Side-chain changes in a minibinder for the UPF0102 protein MNODULE_17440

The starting design is a 63-residue minibinder that lays its first and third helices against a helix and neighboring loops of the bacterial UPF0102 protein MNODULE_17440.

Target sequence: MSRRSPVTGAEGEKIAAEFLRKRGYRILERNFRNVLGEIDIIALDGKILVFVEVKARSGDRFGAPQFAVDARKQAKMSRVALAYLSRKKIAPSECRFDVVGIIRRPNGATSIEHLKDAFEGQETGRGC

Starting design: MTPEEKAFDINRRFAEALLAGDRKATLSVIAELERRIRETKSPSLRRFYEFQLKVAKDVAKEQ

Structure prediction before any mutation:
Amino acid sequence: MSRRSPVTGAEGEKIAAEFLRKRGYRILERNFRNVLGEIDIIALDGKILVFVEVKARSGDRFGAPQFAVDARKQAKMSRVALAYLSRKKIAPSECRFDVVGIIRRPNGATSIEHLKDAFEGQETGRGC
Amino acid sequence: MTPEEKAFDINRRFAEALLAGDRKATLSVIAELERRIRETKSPSLRRFYEFQLKVAKDVAKEQ
């Protein structure tokens, strides 16, 4: 086991936010919370409003399955997103739900995997 | 009200119903969303209503 600590939730969110900024996203919120739940990052990809779940893992496994968001979490995030849209009076032309996966490898390196439109089976909801 | 303003208003009503855990309000929102989906001529508003409806139906199942 490396002497370095695992990626914390706060550290993971910072890494994800910087990754998105470098790709031209505009960060609107970090750690948005209400009684319905939380969303780690809310950002703009051009005119598309993007709700991001950040998942941090340790090890050397990669791939979309370890960063999947189950249906219960998807439903919770969707509820929080609707409340956000209501509070901010935003009528986006399009919404998207993404996952940013962060892996701390045994050698201490960090890998980032960005899963766009990660809520499979939610296509009717993408037109926010 | 513009069509966009009407969409904001029903989203606000739904958000309030969610926060209150108000099943009757949630069912009322569902009925209204279904009607608006049938009547709207705007594809983007239909998509937004459909997103709201999917969430509202999931909530109603849990209540």

Binder residues Phe14, Phe51 and Val55 gather around target Leu82, whose backbone forms a hydrogen bond with binder Asn11. Nearby, binder Glu62 makes a salt bridge with target Arg79. All structures and binding effects here are computed and would need testing in the laboratory. Each step mutates the baseline, the best design so far, and only an improvement is carried forward.

The first step combines p.Leu19Met and p.Gln52Leu and gives a poorer predicted binder. In helix 1, residue 19 shifts from target Leu36 to Val35, while in helix 3, Leu52 rests against target Leu82, which glutamine only grazes. Binder Asn11 gains contact with target Ser86, but binder Phe48 loses target Leu85. Neither mutation can be blamed alone.

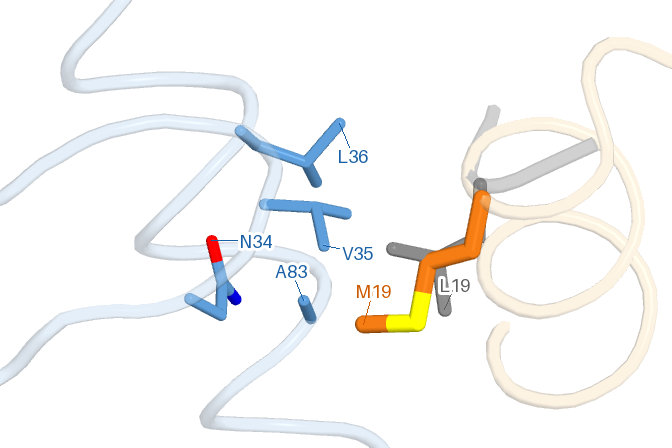
Close-up of p.Leu19Met, with the old side chain gray, the new one orange, and target residues including Val35 and Leu36 blue. Here and below, any dashes link polar atoms that lie close in one sampled model; the text goes by what most predictions agree on, which may be fewer bonds.

The mutation p.Val55Ser is computed to be strongly unfavorable. Val55, in helix 3, lies against target Arg79 and Leu82, whereas the serine variant cannot be placed reliably. A small hydroxyl side chain is probably a poor substitute for nonpolar packing here.

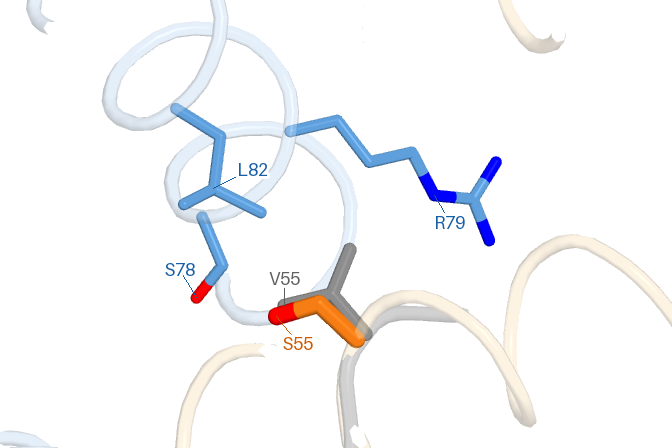
The p.Val55Ser variant laid onto the baseline pose, beside target Ser78, Arg79 and Leu82.

Together, p.Phe8Ile and p.Phe48Arg make a much poorer predicted binder. In the baseline, Phe8 of helix 1 covers target loop residues Lys89, Ile90 and Ala91, and Phe48 of helix 3 meets target Leu85 and Cys128. The variant has no dependable binding geometry. Placing a charge among nonpolar neighbors may be costly, but this step does not separate the mutations.

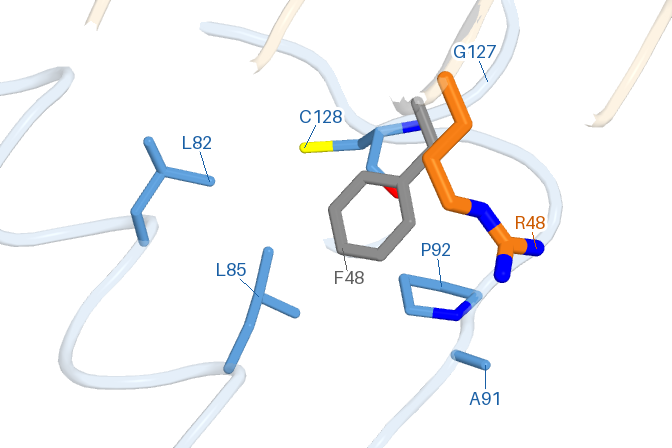
The site of p.Phe48Arg, with target Leu85, Ala91, Pro92 and Cys128.

With p.Asn11Asp, the computed effect is strongly unfavorable. Asn11 in helix 1 hydrogen-bonds to the backbone of target Leu82, and the variant's position is uncertain. Aspartate has a similar shape but is charged and cannot donate a hydrogen bond to a backbone carbonyl, which plausibly explains the loss.

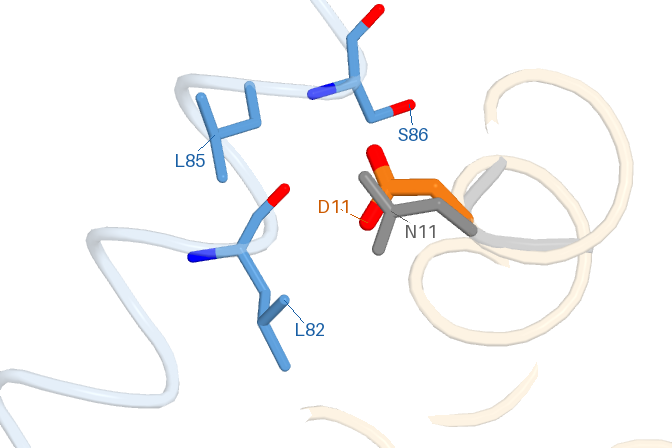
The p.Asn11Asp variant overlaid on the baseline pose, near target Leu82, Leu85 and Ser86.

Pairing p.Phe8Glu with p.Asp58Tyr yields a far poorer predicted binder, with no trustworthy placement. Glutamate replaces the ring covering target Lys89 through Ala91, while tyrosine replaces a helix 3 residue that only brushes target Arg79. Lost nonpolar cover, added bulk or both could be responsible.

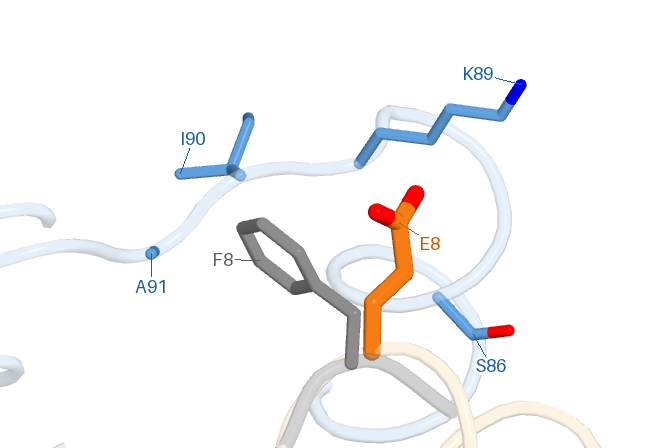
The p.Phe8Glu mutation superimposed on the baseline pose, with target Lys89, Ile90 and Ala91.

The combination of p.Phe8Tyr and p.Gln52Tyr is computed to be highly unfavorable. It adds a hydroxyl beside that same target loop and a large ring where glutamine skims target Leu82. Crowding is conceivable, but the modelled complex is too uncertain to show it.

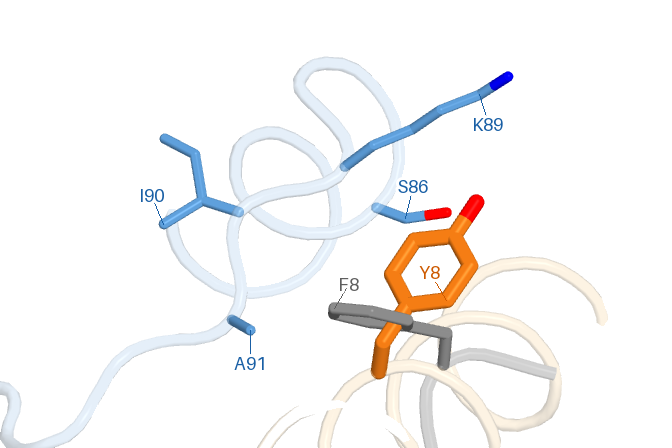
The site of p.Phe8Tyr, with target Ser86, Lys89, Ile90 and Ala91.

Introducing p.Arg47Asn leaves predicted binding about the same. Arg47 in helix 3 grazes target Ser93 and Gly127, and asparagine settles closer against Gly127 without evident benefit. The baseline keeps arginine.

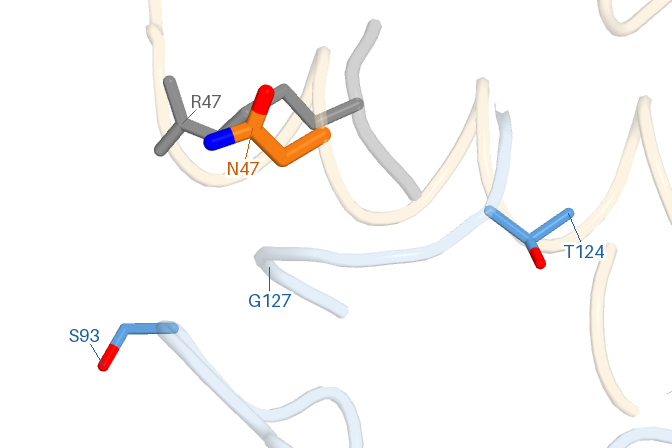
View of p.Arg47Asn with target Ser93, Thr124 and Gly127.

The mutation p.Leu18Met produces a much better predicted binder and enters the baseline. Both side chains reach from helix 1 to target Leu36 and Arg79, so the contact partners alone do not explain the gain. Flexible, unbranched methionine may fit between them more comfortably.

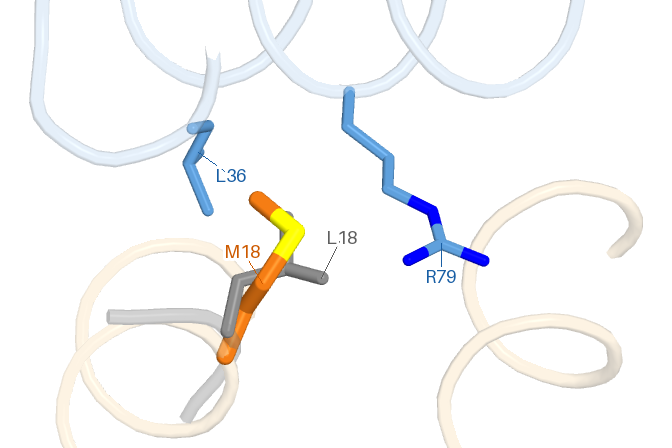
Close-up of p.Leu18Met with target Leu36 and Arg79.

Adding p.Ala15Val and p.Lys54Met is computed to be favorable, and both are kept. Ala15 in helix 1 scarcely reaches target Ala83 and Ser86, whereas valine sits against both and against Leu82. Residue 54 in helix 3 merely trades a glancing contact with target Gln122 for one with Ser78. Fuller packing by valine is a plausible cause, although neither mutation is tested alone.

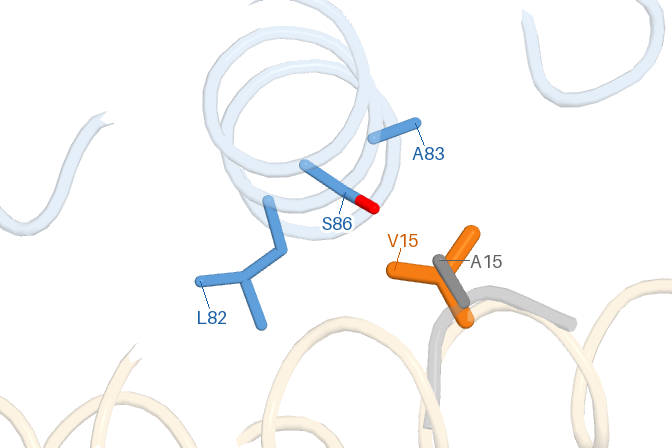
The site of p.Ala15Val, with target Leu82, Ala83 and Ser86.

A variant carrying p.Val55Leu and p.Val59Gln is a much poorer predicted binder. Leu55 retains valine's target partners, Ser78, Arg79 and Leu82, but Gln59, a turn along helix 3, largely gives up its packing against Arg79. That loss may matter, as may the extra volume at position 55.

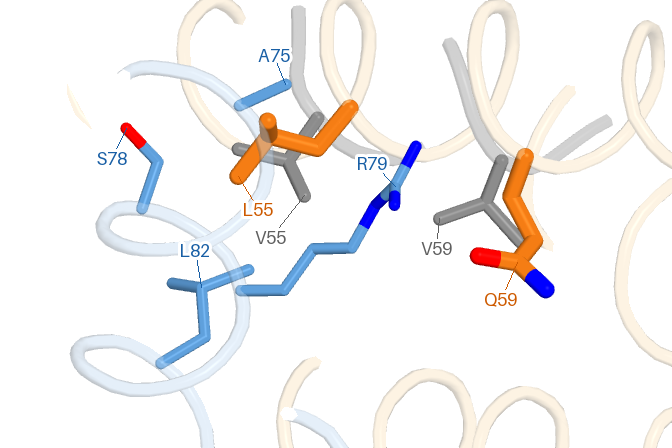
The mutations p.Val55Leu and p.Val59Gln with target Ala75, Ser78, Arg79 and Leu82.

The computed effect of p.Arg47Lys is neutral, so it is not retained. Arginine lightly touches target Gly127 and Cys128 in this baseline, while lysine rests on Gly127. As with asparagine, closer contact there seems to add little.

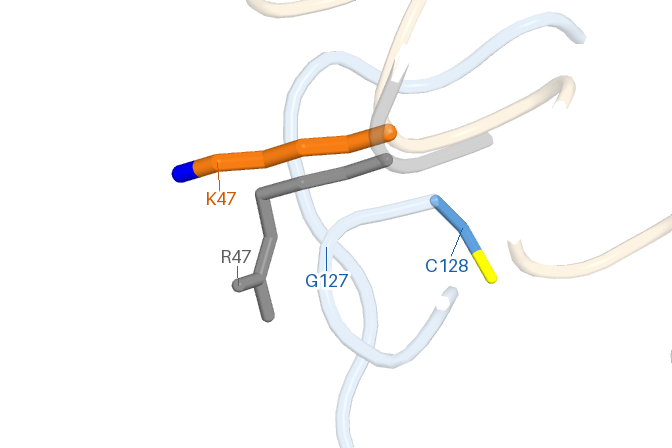
View of p.Arg47Lys with target Gly127 and Cys128.

On its own, p.Glu50Lys makes no appreciable difference to predicted binding, and the baseline stands. Neither side chain at this helix 3 position holds a lasting contact with the target, which probably explains why charge reversal is tolerated.

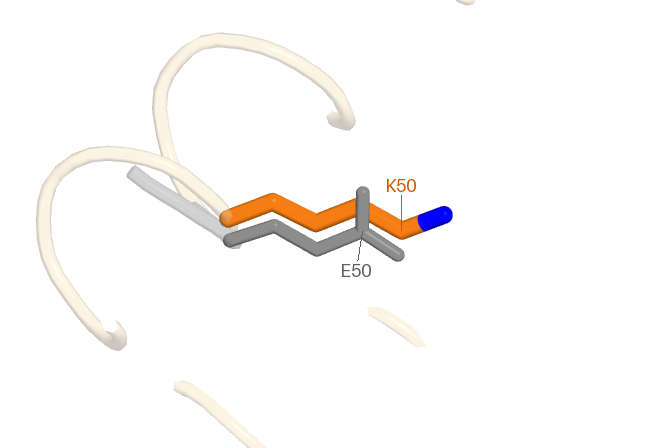
Close-up of p.Glu50Lys, with no target residue near enough to be drawn.

Combining p.Phe8Ile with p.Glu50Lys gives a better predicted binder, which becomes the baseline. Before this step, Phe8 lies against only target Lys89; isoleucine also engages Ile90 and Ala91. Binder Lys50 just brushes target Thr124. Because p.Glu50Lys alone is neutral, the gain likely comes from isoleucine's fit to the loop. This also points to Arg48 as the liability in the earlier pairing with Ile8, though the background differs.

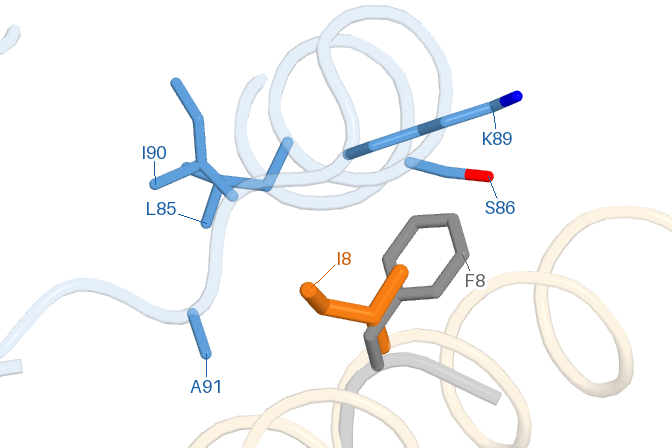
The site of p.Phe8Ile, with target Lys89, Ile90 and Ala91.

The step with p.Asn11Phe and p.Arg12Thr is computed to be strongly unfavorable. Phe11 spreads across target Leu82, Leu85 and Ser86 but forfeits the backbone hydrogen bond, and binder Val15 and Gln52 both lose their packing against Leu82. Residue 12 remains marginal, grazing target Ser86 and now Lys89. Taken with the aspartate variant, this suggests that the amide of Asn11 is hard to replace.

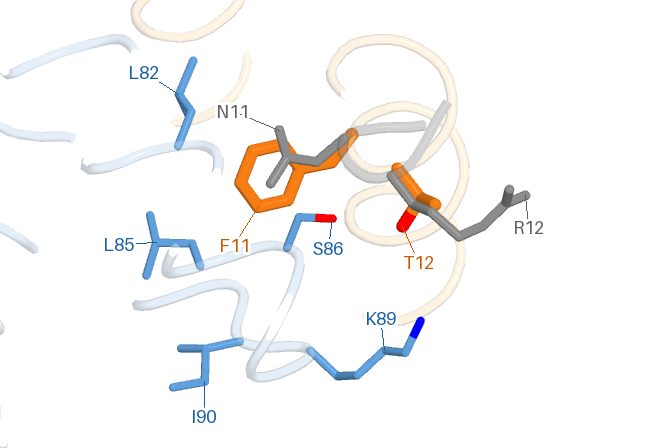
The mutations p.Asn11Phe and p.Arg12Thr with target Leu82, Leu85, Ser86 and Lys89.

Making p.Arg12Leu and p.Phe48Asn together results in a poorer predicted binder. Residue 12 still only skims target Ser86. Phe48 covers target Leu85, Ala91 and Pro92, whereas asparagine keeps only Pro92 and hydrogen-bonds to its backbone. Binder Ser44 loses its packing and Arg47 its hydrogen bond at target Ser93, and binder Val55 loses target Ser78. The new bond apparently does not repay these losses.

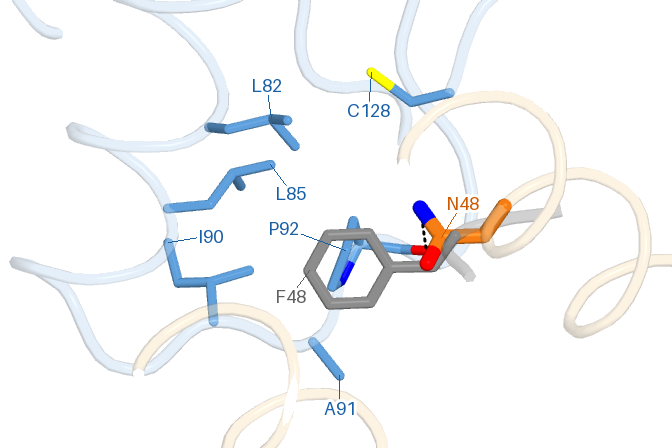
View of p.Phe48Asn with target Leu85, Ala91 and Pro92.

The pair p.Ser44Val and p.Met54Gln is computed to be neutral and is set aside. In helix 3, valine meets target Ser93 just as serine does. Residue 54 exchanges faint contact with target Ser78 for equally faint contact with Thr124, Gly125 and Arg126, consistent with a peripheral role.

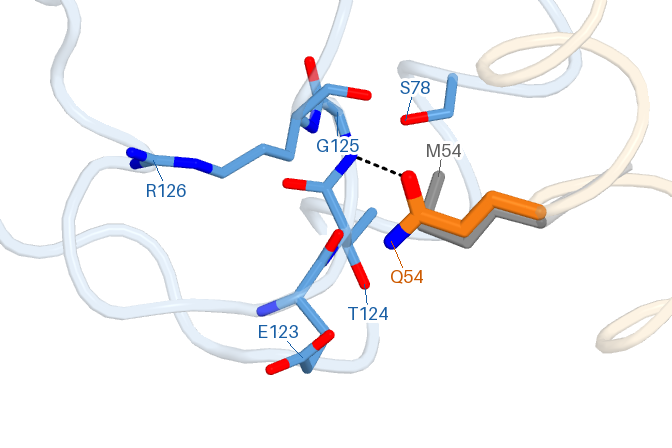
The site of p.Met54Gln, with target Ser78, Thr124, Gly125 and Arg126.

With p.Leu19Gln and p.Lys50His, predicted binding is essentially unchanged, and the baseline stays. Glutamine preserves leucine's contact with target Leu36, perhaps through its methylene groups, while histidine gives up only a light touch on target Thr124.

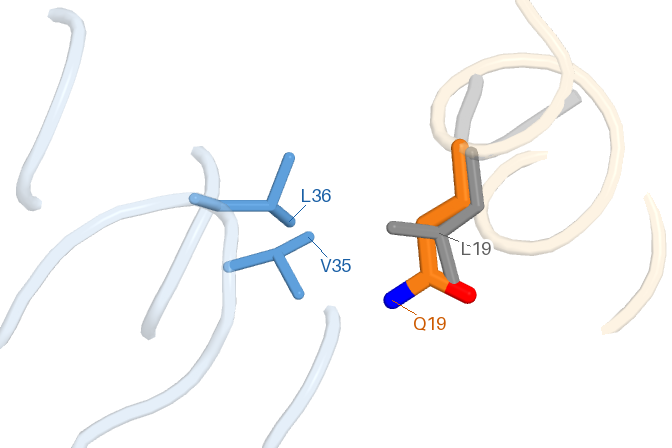
Close-up of p.Leu19Gln with target Val35 and Leu36.

Applying p.Leu19Val and p.Lys50Asn gives a comparable predicted binder, and neither is kept. Valine contacts target Val35 as well as Leu36, and asparagine loses lysine's passing contact with target Thr124. Both positions appear fairly permissive.

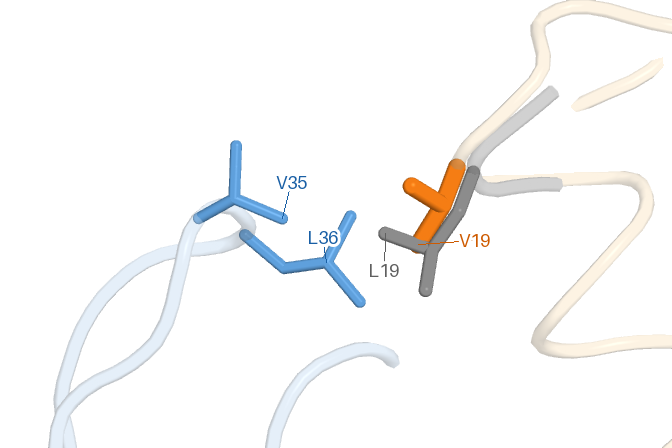
View of p.Leu19Val with target Val35 and Leu36.

The best design in the series carries p.Phe8Ile, p.Ala15Val, p.Leu18Met, p.Glu50Lys and p.Lys54Met, and is a much better predicted binder than the start, with a confidently modelled interface.

Its sequence is: MTPEEKAIDINRRFVEAMLAGDRKATLSVIAELERRIRETKSPSLRRFYKFQLMVAKDVAKEQ

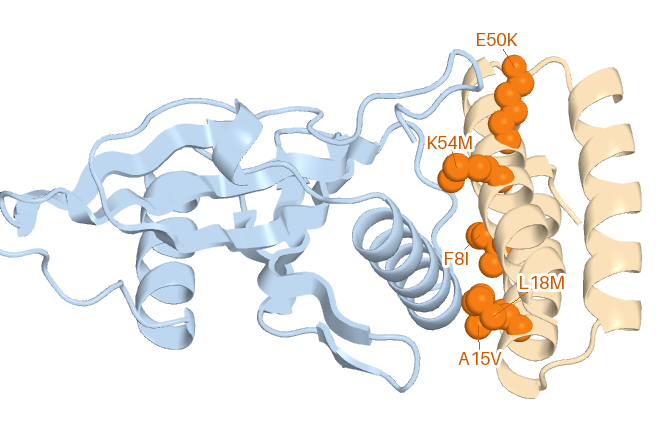
The whole final complex, with the target pale blue, the binder pale orange and side chains that differ from the start as orange spheres.

Against this target, the predictions favor a snug nonpolar surface around target Leu82, built from binder Phe14, Val15, Phe51 and Val55, with Asn11 supplying a hydrogen bond to the target backbone. On one flank they favor methionine at binder position 18, against target Leu36 and Arg79, with binder Val59 and the Glu62 salt bridge also engaging that arginine. On the other they favor isoleucine at binder position 8 and phenylalanine at 48, against the target loop from Lys89 to Pro92. Phe14, Phe51 and Glu62 are never varied, so their roles rest on modelled contacts alone.

Binder positions 19, 44, 47, 50 and 54 accept some variety. The predictions argue against replacing Asn11 or putting a small polar residue at 55. Less certainly, because the evidence comes from paired mutations, they also discourage polar or charged residues at 8, 48 and 59, and bulkier side chains at 52 and 55.